# A nanobody against a Halomarina DUF7344 protein

The starting design is a 126-residue nanobody (VHH) that sits against a mostly helical patch of its target, a DUF7344 domain-containing protein from Halomarina.

Target sequence: MGTDEVLATNSREATIDETLRVLADHERRYVCYYLHREGSMDVDTLARWVAATKAGSHPSADDLTATGVALRHVHLPTLADTGIVEYDREEGVARLAEDAPFVRELLAVTGVELE

Starting nanobody: QVQLVESGGGLVQAGGSLRLSCAASGRTSRISIMGWFRQAPGKEREIVGAIRLSDGSTYYADSVRGRVTISRDYAQNTVYLQMNSLKPEDTAVYYCAALSAEGFFGVTRPYFYLYWGQGTQVTVSS

Structure prediction before any mutation:
């Protein structure tokens, strides 16, 4: 086993562990799901969709506000720091990173029924 | 903020045609899809169709397919809903709505749209 193969294997396992840790939060899973389906999204739209998904209906104003705060200050920064999402704070836009580790596979396995 | 204003509603006889307009103002650069919805008395708001502003791609609900056309002007701040062969069942308040998304995935769900117009009444007499 070559040095590059060993390093790649170890890096992949560490990346899987971190990805699973970050995606243990259901709101972050919804964020990744919608970004996977839509590509790039405005954060206000993303927050509305996440809040609506959690509510199973029209979100209340309070829930929408709380979701928006959580996305901007916790979820999107966390997802960006781990290389899962690219988050442009100035433009208020997010997208799934092209090299996001294992996220597409994990979303497929969870079988999220958001339709 | 984005403001949407519908116009062009009115009374029309069955079989007739009507064109609705939706003028968008404010921070319109973030709008990527504009949709038309309608709500008849006692019914839930339902999709009529939508247009993606970047390439003019459209989506139409099955209930109106073949009878409506959505278009935009080059200014990209106004979209139109052309309705032909109108039926009494088309009587409703028609709403314009907008969202920021690249695909048509959530286009049929009213609670996914950020911005809404006030609505314009369309009445089709038999």
């Amino acid at each position: 086993m070559g040095t590059d193969e060993v390093l790649a294997t170890n890096s992949r396992e560490a990346t899987i562990d971190e990805t699973l840790r970050v995606l243990a939060d259901h709101e972050r899973r919804y964020v990744c799901y919608y970004l996977h389906r839509e590509g790039s999204m405005d954060v206000d739209t993303l927050a509305r969709w996440v809040a609506a998904t959690k509510a199973g209906s029209h979100p209340s104003a309070d829930d929408l506000t709380a979701t928006g705060v959580a996305l901007r200050h916790v979820h999107l920064p966390t997802l960006a720091d781990t290389g899962i999402v690219e988050y442009d704070r100035e433009e208020g836009v997010a997208r799934l990173a092209e090299d996001a580790p294992f996220v597409r596979e994990l979303l497929a396995v969870t079988g999220v029924e958001l339709e | 903020q984005v403001q949407l204003v519908e116009s062009g509603g009115g009374l029309v006889q069955a079989g007739g045609s009507l064109r609705l307009s939706c003028a968008a103002s404010g921070r319109t650069s973030r709008i990527s899809i504009m949709g038309w919805f309608r709500q008849a008395p006692g019914k839930e708001r339902e999709i009529v169709g939508a247009i993606r502003l970047s390439d003019g791609s459209t989506y139409y609900a099955d209930s109106v397919r073949g009878r409506v056309t959505i278009s935009r002007d080059y200014a990209q701040n106004t979209v139109y809903l052309q309705m032909n062969s109108l039926k009494p069942e088309d009587t409703a308040v028609y709403y314009c709505a907008a969202l920021s998304a690249e695909g048509f995935f959530g286009v049929t769900r009213p609670y996914f749209y950020l911005y809404w117009g006030q609505g314009t009444q369309v009445t089709v007499s038999s």

All structures and binding effects here are computed estimates, which only experiments could confirm. Residues are numbered sequentially along each chain, not by an antibody scheme, and every mutation is in the binder.

Most contact comes from the binder's third variable loop, CDR3. Its Ala101, Phe105 and Phe112 gather around target Trp49, while the backbone of its Gly103 hydrogen bonds to target Glu38. Binder Tyr111 and Leu114 extend the footprint, and Arg30 reaches over from CDR1.

## CDR3 and its contacts

What happens when Ser100 to Leu, Glu102 to Asp and Gly106 to Ala are combined? The original residues only graze the target, near its Asp42, Glu38 and Trp49 respectively.

The variant ranks lower, so the starting design stays. The model cannot place it reliably, leaving no contacts to explain the decline or single out a mutation.

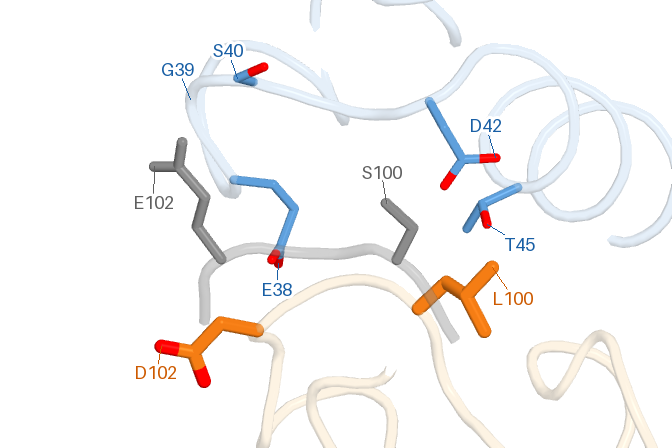
Glu102 to Asp and Ser100 to Leu near target Glu38, Ser40 and Asp42, with old side chains gray, new ones orange and target residues blue. Each close-up shows one of several predicted models, with close polar atoms joined by dashes; the text counts only contacts that most of the models share.

How does the design fare with Arg30 to Leu, Ser100 to Asn and Tyr111 to Glu? Arg30 forms salt bridges with target Asp42 and Glu91, Ser100 brushes target Asp42, and Tyr111 rests on target Ala52 and His58.

Predicted affinity increases, and all three mutations are carried forward. Leu30 makes no lasting contact, but Asn100 hydrogen bonds to target Asp42. Glu111 lies against target Ala52, Ser57 and His58 and makes a backbone hydrogen bond to target Arg48. Asparagine's longer reach may help, though no mutation is tested alone.

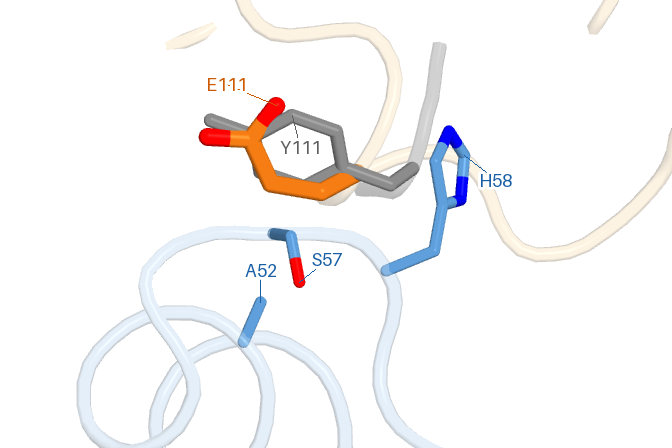
Tyr111 to Glu beside target Ala52, Ser57 and His58.

What follows from Glu102 to Ala, Phe105 to Trp and Pro110 to Gln? Glu102 now hydrogen bonds to target Glu38 and Ser40, Phe105 nestles among target Tyr33, Tyr34, Arg37 and Trp49, and Pro110 skims target His58.

This variant ranks worse than the best design so far. Gln110 settles against target His58, but Ala102 loses the hydrogen bonds, Trp105 keeps only target Arg37, and binder Glu111 leaves target Ser57. Tryptophan's larger ring may fit the aromatic patch poorly.

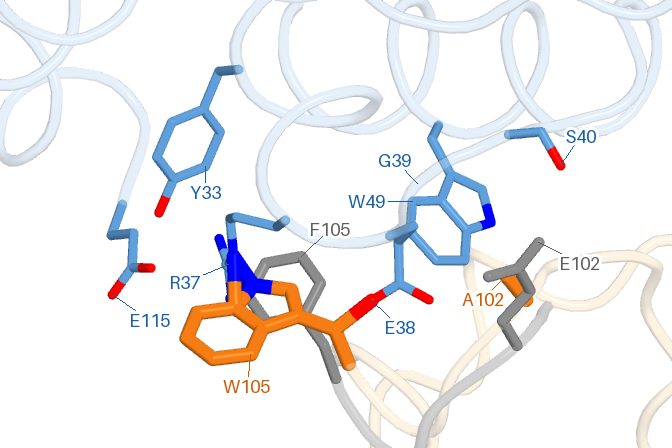
Phe105 to Trp and Glu102 to Ala near target Tyr33, Arg37, Glu38, Ser40 and Trp49.

## Around target Arg48 and Trp49

Where do Pro110 to Val and Leu114 to Tyr leave the design? Pro110 lightly touches target His58, and Leu114 lies against target Asp44, Thr45 and Arg48.

It ranks far lower, with no dependable bound structure. Tyrosine may crowd the target helix, or losing proline's rigid ring may loosen the loop.

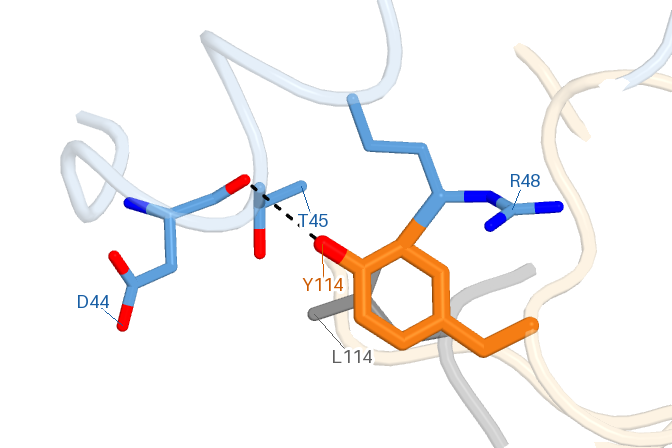
Leu114 to Tyr beside target Asp44, Thr45 and Arg48.

What is the effect of Gly103 to Asn, Tyr113 to Gln and Leu114 to Glu? Gly103 bonds through its backbone to target Glu38, Tyr113 grazes target Arg48, and Leu114 contacts target Asp44, Thr45 and Arg48.

By the model, this variant is much less likely to bind, and its placement is uncertain. Repulsion between the new glutamate and target Asp44 is one possible cause among several.

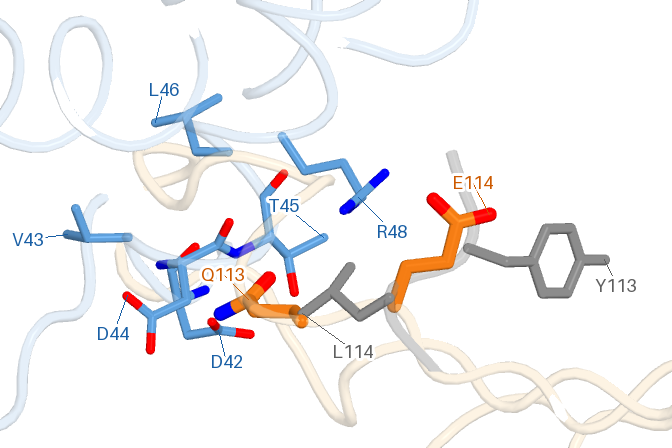
Leu114 to Glu and Tyr113 to Gln, laid onto the earlier design's pose, near target Asp44, Thr45 and Arg48.

How do Glu111 to Lys and Tyr113 to Asn affect the prediction? Glu111 touches target Ala52, Ser57 and His58 and makes a backbone hydrogen bond to target Arg48, which Tyr113 only just reaches.

Predicted affinity decreases sharply, and no clear binding arrangement emerges. The charge reversal could be responsible, or the tyrosine could be supporting the loop's shape despite its slight contact.

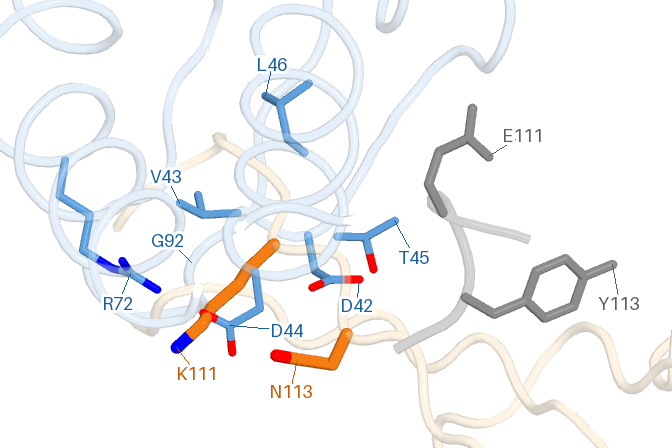
Glu111 to Lys and Tyr113 to Asn, laid onto the earlier design's pose, with target Asp42, Asp44 and Thr45.

What comes of Phe105 to Ser with Phe112 to Tyr? Both phenylalanines press on target Tyr34 and Trp49, and Phe112 also meets target Ala52.

The pair ranks far worse, and the model finds no convincing fit. Serine removes an aromatic ring, while tyrosine brings a hydroxyl into a largely nonpolar contact. Either could disturb the packing.

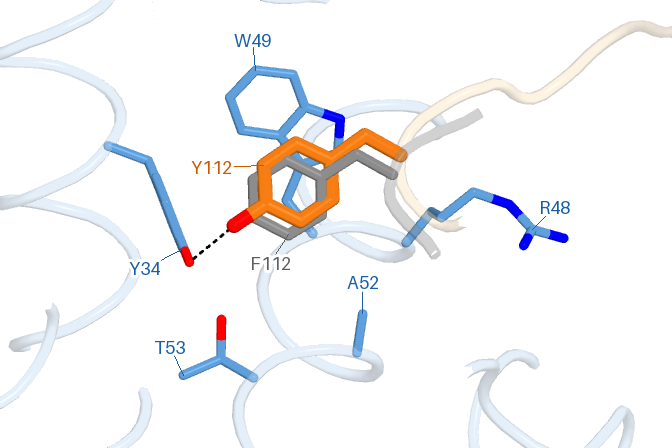
Phe112 to Tyr among target Tyr34, Trp49 and Ala52.

What does Leu114 to Ala do on its own? The leucine leans on target Asp44, Thr45 and Arg48.

Predicted affinity increases greatly, making this the best design so far. Ala114 touches only target Arg48. A methyl group probably suits this polar stretch of helix better than a bulky hydrophobic branch, and may let the rest of the loop settle. A contact is not necessarily favorable just because it exists.

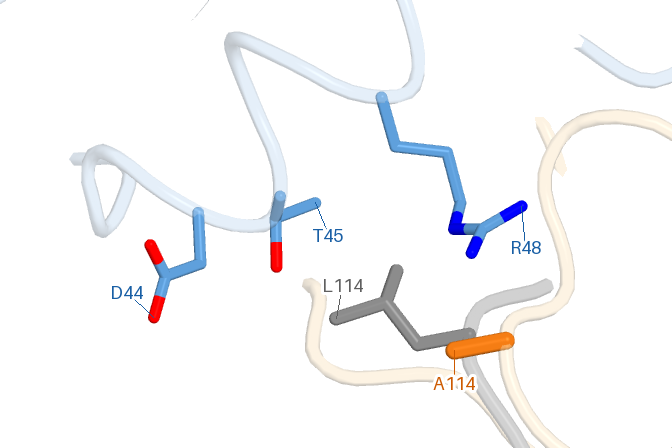
Leu114 to Ala beside target Asp44, Thr45 and Arg48.

And what of Ala114 to Tyr, replacing the methyl group that meets target Arg48?

The variant ranks far lower and cannot be positioned with confidence, so alanine stays. Here tyrosine is tested alone, which strengthens the inference that this position has little room.

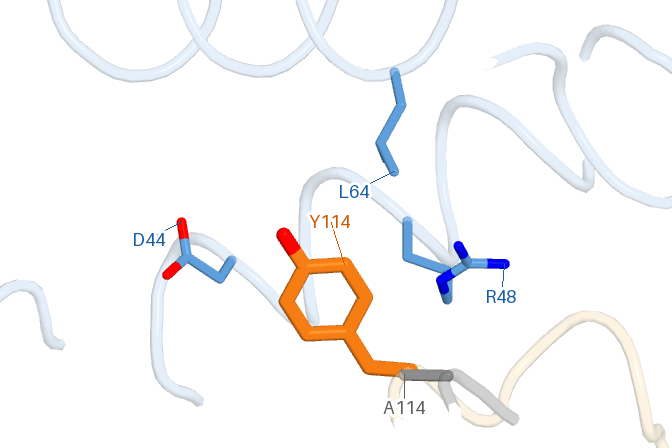
Ala114 to Tyr near target Asp44, Arg48 and Leu64.

## Around target Glu38 and His58

How does the design respond to Glu102 to Ser and Gly103 to Ser? At this stage both residues hydrogen bond to target Glu38 through their backbones alone.

It ranks higher, and both serines are kept. The backbone bonds persist, each serine adds a hydrogen bond to target Glu38, and Ser102 also bonds to that residue's backbone. Small hydroxyl donors suit a carboxylate, and removing a nearby negative charge may also help.

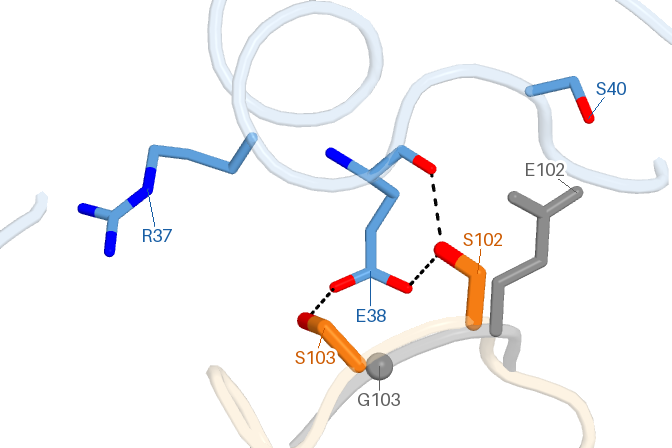
Glu102 to Ser and Gly103 to Ser beside target Arg37, Glu38 and Ser40.

What happens with Ser102 to Gly alone? The serine holds target Glu38 through both its backbone and its hydroxyl.

Binding becomes far less likely, by the model. Gly102 retains only the backbone bond. Binder Asn100 loses its hydrogen bond to target Asp42, and binder Phe105 and Phe112 lose target Tyr33 and Tyr34 respectively. A new salt bridge from binder Arg27 to target Glu91 does not compensate. The serine seems to help align the whole loop.

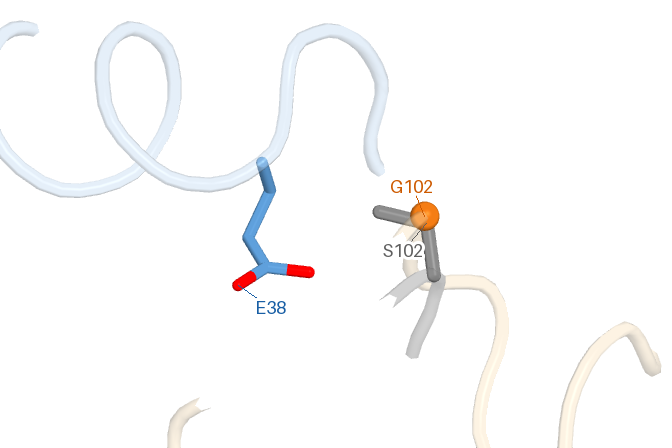
Ser102 to Gly beside target Glu38.

What do Ser103 to Trp, Glu111 to Asp and Phe112 to Asp do together? Ser103 hydrogen bonds to target Glu38, Glu111 meets target Ala52, Ser57 and His58, and Phe112 rests on target Tyr34, Trp49 and Ala52.

The combination ranks much lower, without a trustworthy placement. A charge in the aromatic patch and a large ring in place of a small serine are both plausible causes.

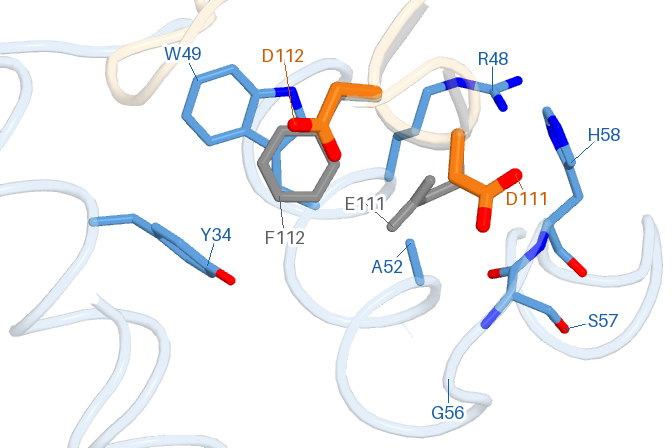
Glu111 to Asp and Phe112 to Asp, laid onto the earlier design's pose, near target Tyr34, Trp49, Ala52 and His58.

How do Ile31 to Asn and Ser102 to Asp compare with the best design so far? Ile31, in CDR1, has no persistent target contact, while Ser102 hydrogen bonds to target Glu38.

Predicted affinity decreases. Asn31 likewise finds no steady partner, and Asp102 keeps just the backbone bond. A charged aspartate cannot donate a side-chain hydrogen bond and may repel the glutamate, although an effect from CDR1 cannot be excluded.

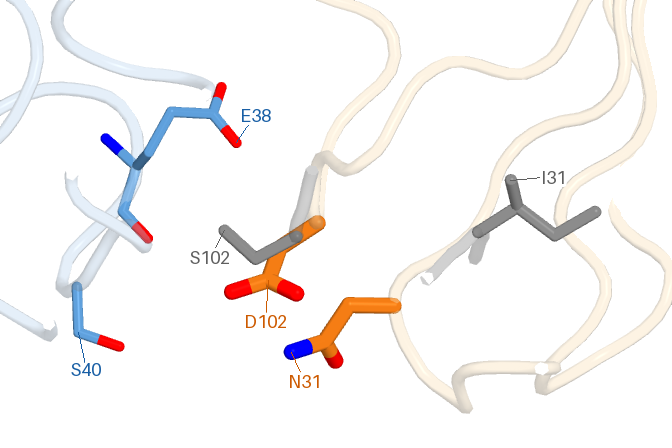
Ser102 to Asp and Ile31 to Asn, with target Glu38 and Ser40.

What results from Ser103 to Gly with Glu111 to Phe? Ser103 hydrogen bonds to target Glu38, and Glu111 lies along target Ala52, Ser57 and His58.

The variant ranks far worse. Gly103 keeps only its backbone bond, and Phe111 touches only target His58. Both the missing hydroxyl and a poorly fitting ring may contribute.

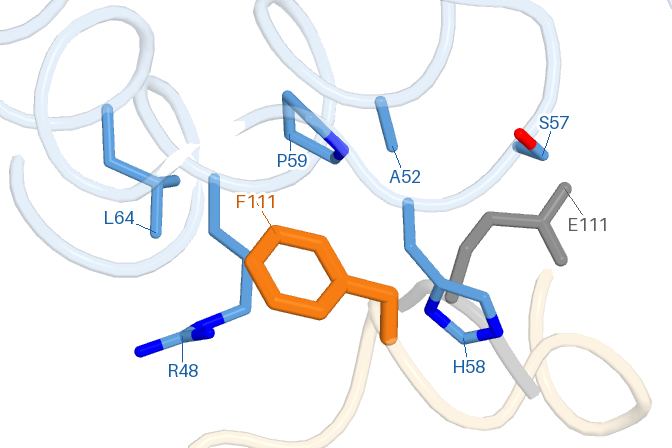
Glu111 to Phe near target Ala52, Ser57 and His58.

## The target's aromatic patch

How do Gly106 to Gln, Phe112 to Thr and Tyr113 to His fare? Phe112 sits against target Tyr34, Trp49 and Ala52, while Gly106 and Tyr113 merely brush target Trp49 and Arg48 respectively.

Predicted affinity decreases steeply, and the model settles on no reliable arrangement. Losing the phenylalanine ring is a likely cause, but the three mutations cannot be separated.

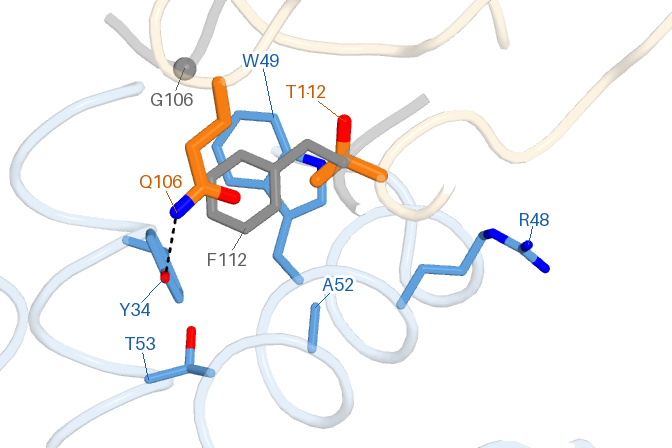
Phe112 to Thr and Gly106 to Gln near target Tyr34, Trp49 and Ala52.

What about Phe105 to Val, Phe112 to Trp and Ala114 to Glu? The two rings share target Tyr34 and Trp49, and the alanine touches target Arg48.

This variant is far less likely to bind, by the model, and its position is unresolved. Valine and tryptophan are both hydrophobic, so shape may matter in this patch, though the larger residue at 114 could also explain the result.

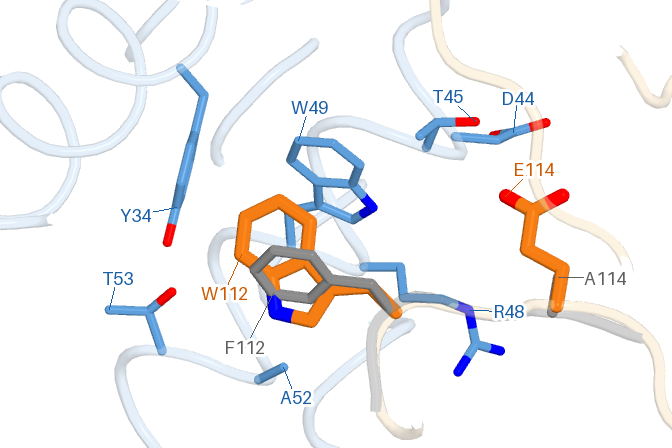
Phe112 to Trp and Ala114 to Glu, laid onto the earlier design's pose, near target Tyr34, Arg48 and Trp49.

What does Phe112 to Val do by itself? The phenylalanine contacts target Tyr34, Trp49 and Ala52, and its backbone hydrogen bonds to that tryptophan.

The design ranks far lower. Val112 only leans on target Trp49, without the backbone bond, and a new hydrogen bond from binder Arg109 to target Tyr34 does not make up the difference. Valine is probably too short to span the patch.

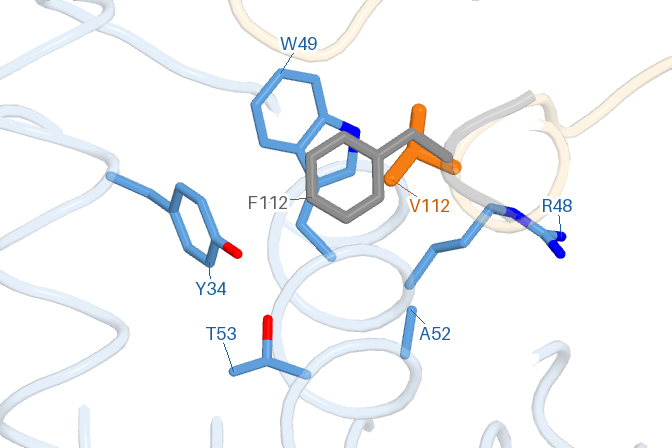
Phe112 to Val among target Tyr34, Trp49 and Ala52.

Where do Ala101 to Tyr and Ala114 to Glu take the design? These alanines touch target Trp49 and Arg48 respectively.

Predicted affinity decreases greatly. Tyr101 hydrogen bonds to target Glu38 and also reaches target Met41, Thr45 and Trp49, while Glu114 forms a salt bridge with target Arg48. However, binder Asn100 loses its bond to target Asp42, and binder Ser102 loses its backbone-related bonds with target Glu38. The larger side chains may gain their contacts by pushing the loop out of place.

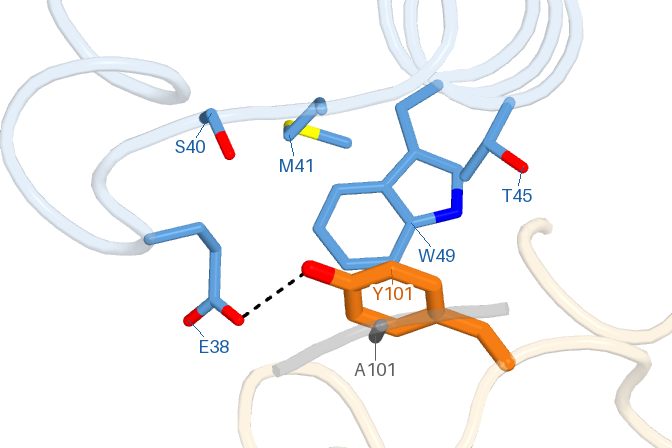
Ala101 to Tyr near target Glu38, Met41, Thr45 and Trp49.

## The whole interface

The best design overall carries Arg30 to Leu, Ser100 to Asn, Glu102 to Ser, Gly103 to Ser, Tyr111 to Glu and Leu114 to Ala. It ranks far higher than the start, and its interface is predicted with confidence.

Final nanobody: QVQLVESGGGLVQAGGSLRLSCAASGRTSLISIMGWFRQAPGKEREIVGAIRLSDGSTYYADSVRGRVTISRDYAQNTVYLQMNSLKPEDTAVYYCAALNASSFFGVTRPEFYAYWGQGTQVTVSS

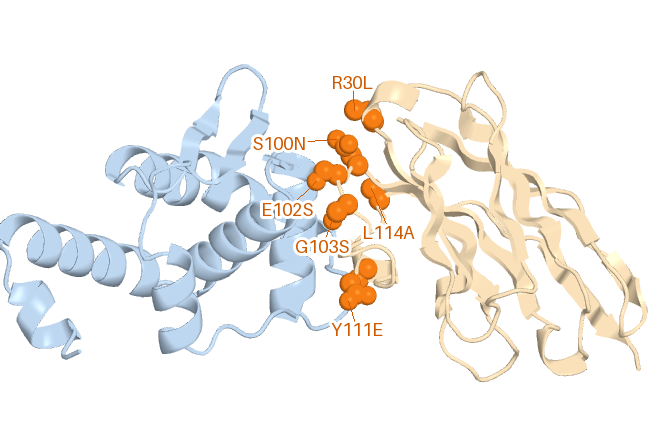
The final complex, with the target pale blue, the binder pale orange and the side chains that differ from the start as orange spheres.

The predictions favor an interface carried by CDR3, with phenylalanines at binder positions 105 and 112 covering target Tyr34 and Trp49, and binder Leu99 and Ala101 also resting on that tryptophan. They favor compact hydrogen bond donors facing the acidic residues: asparagine at 100 for target Asp42, and serines at 102 and 103 for target Glu38. Alanine is preferred at 114, beside target Arg48. Glutamate at 111 fits along target Ala52, Ser57 and His58, though its contribution is never isolated.

The clearest things to avoid, each shown by a single mutation, are bulk at 114, loss of the hydroxyl at 102 and loss of the ring at 112. Combined mutations also argue, less firmly, against an acid at 102 or replacing Phe105. In these predictions, extra contacts do not help when they cost the loop its hydrogen bonds to target Glu38 and Asp42.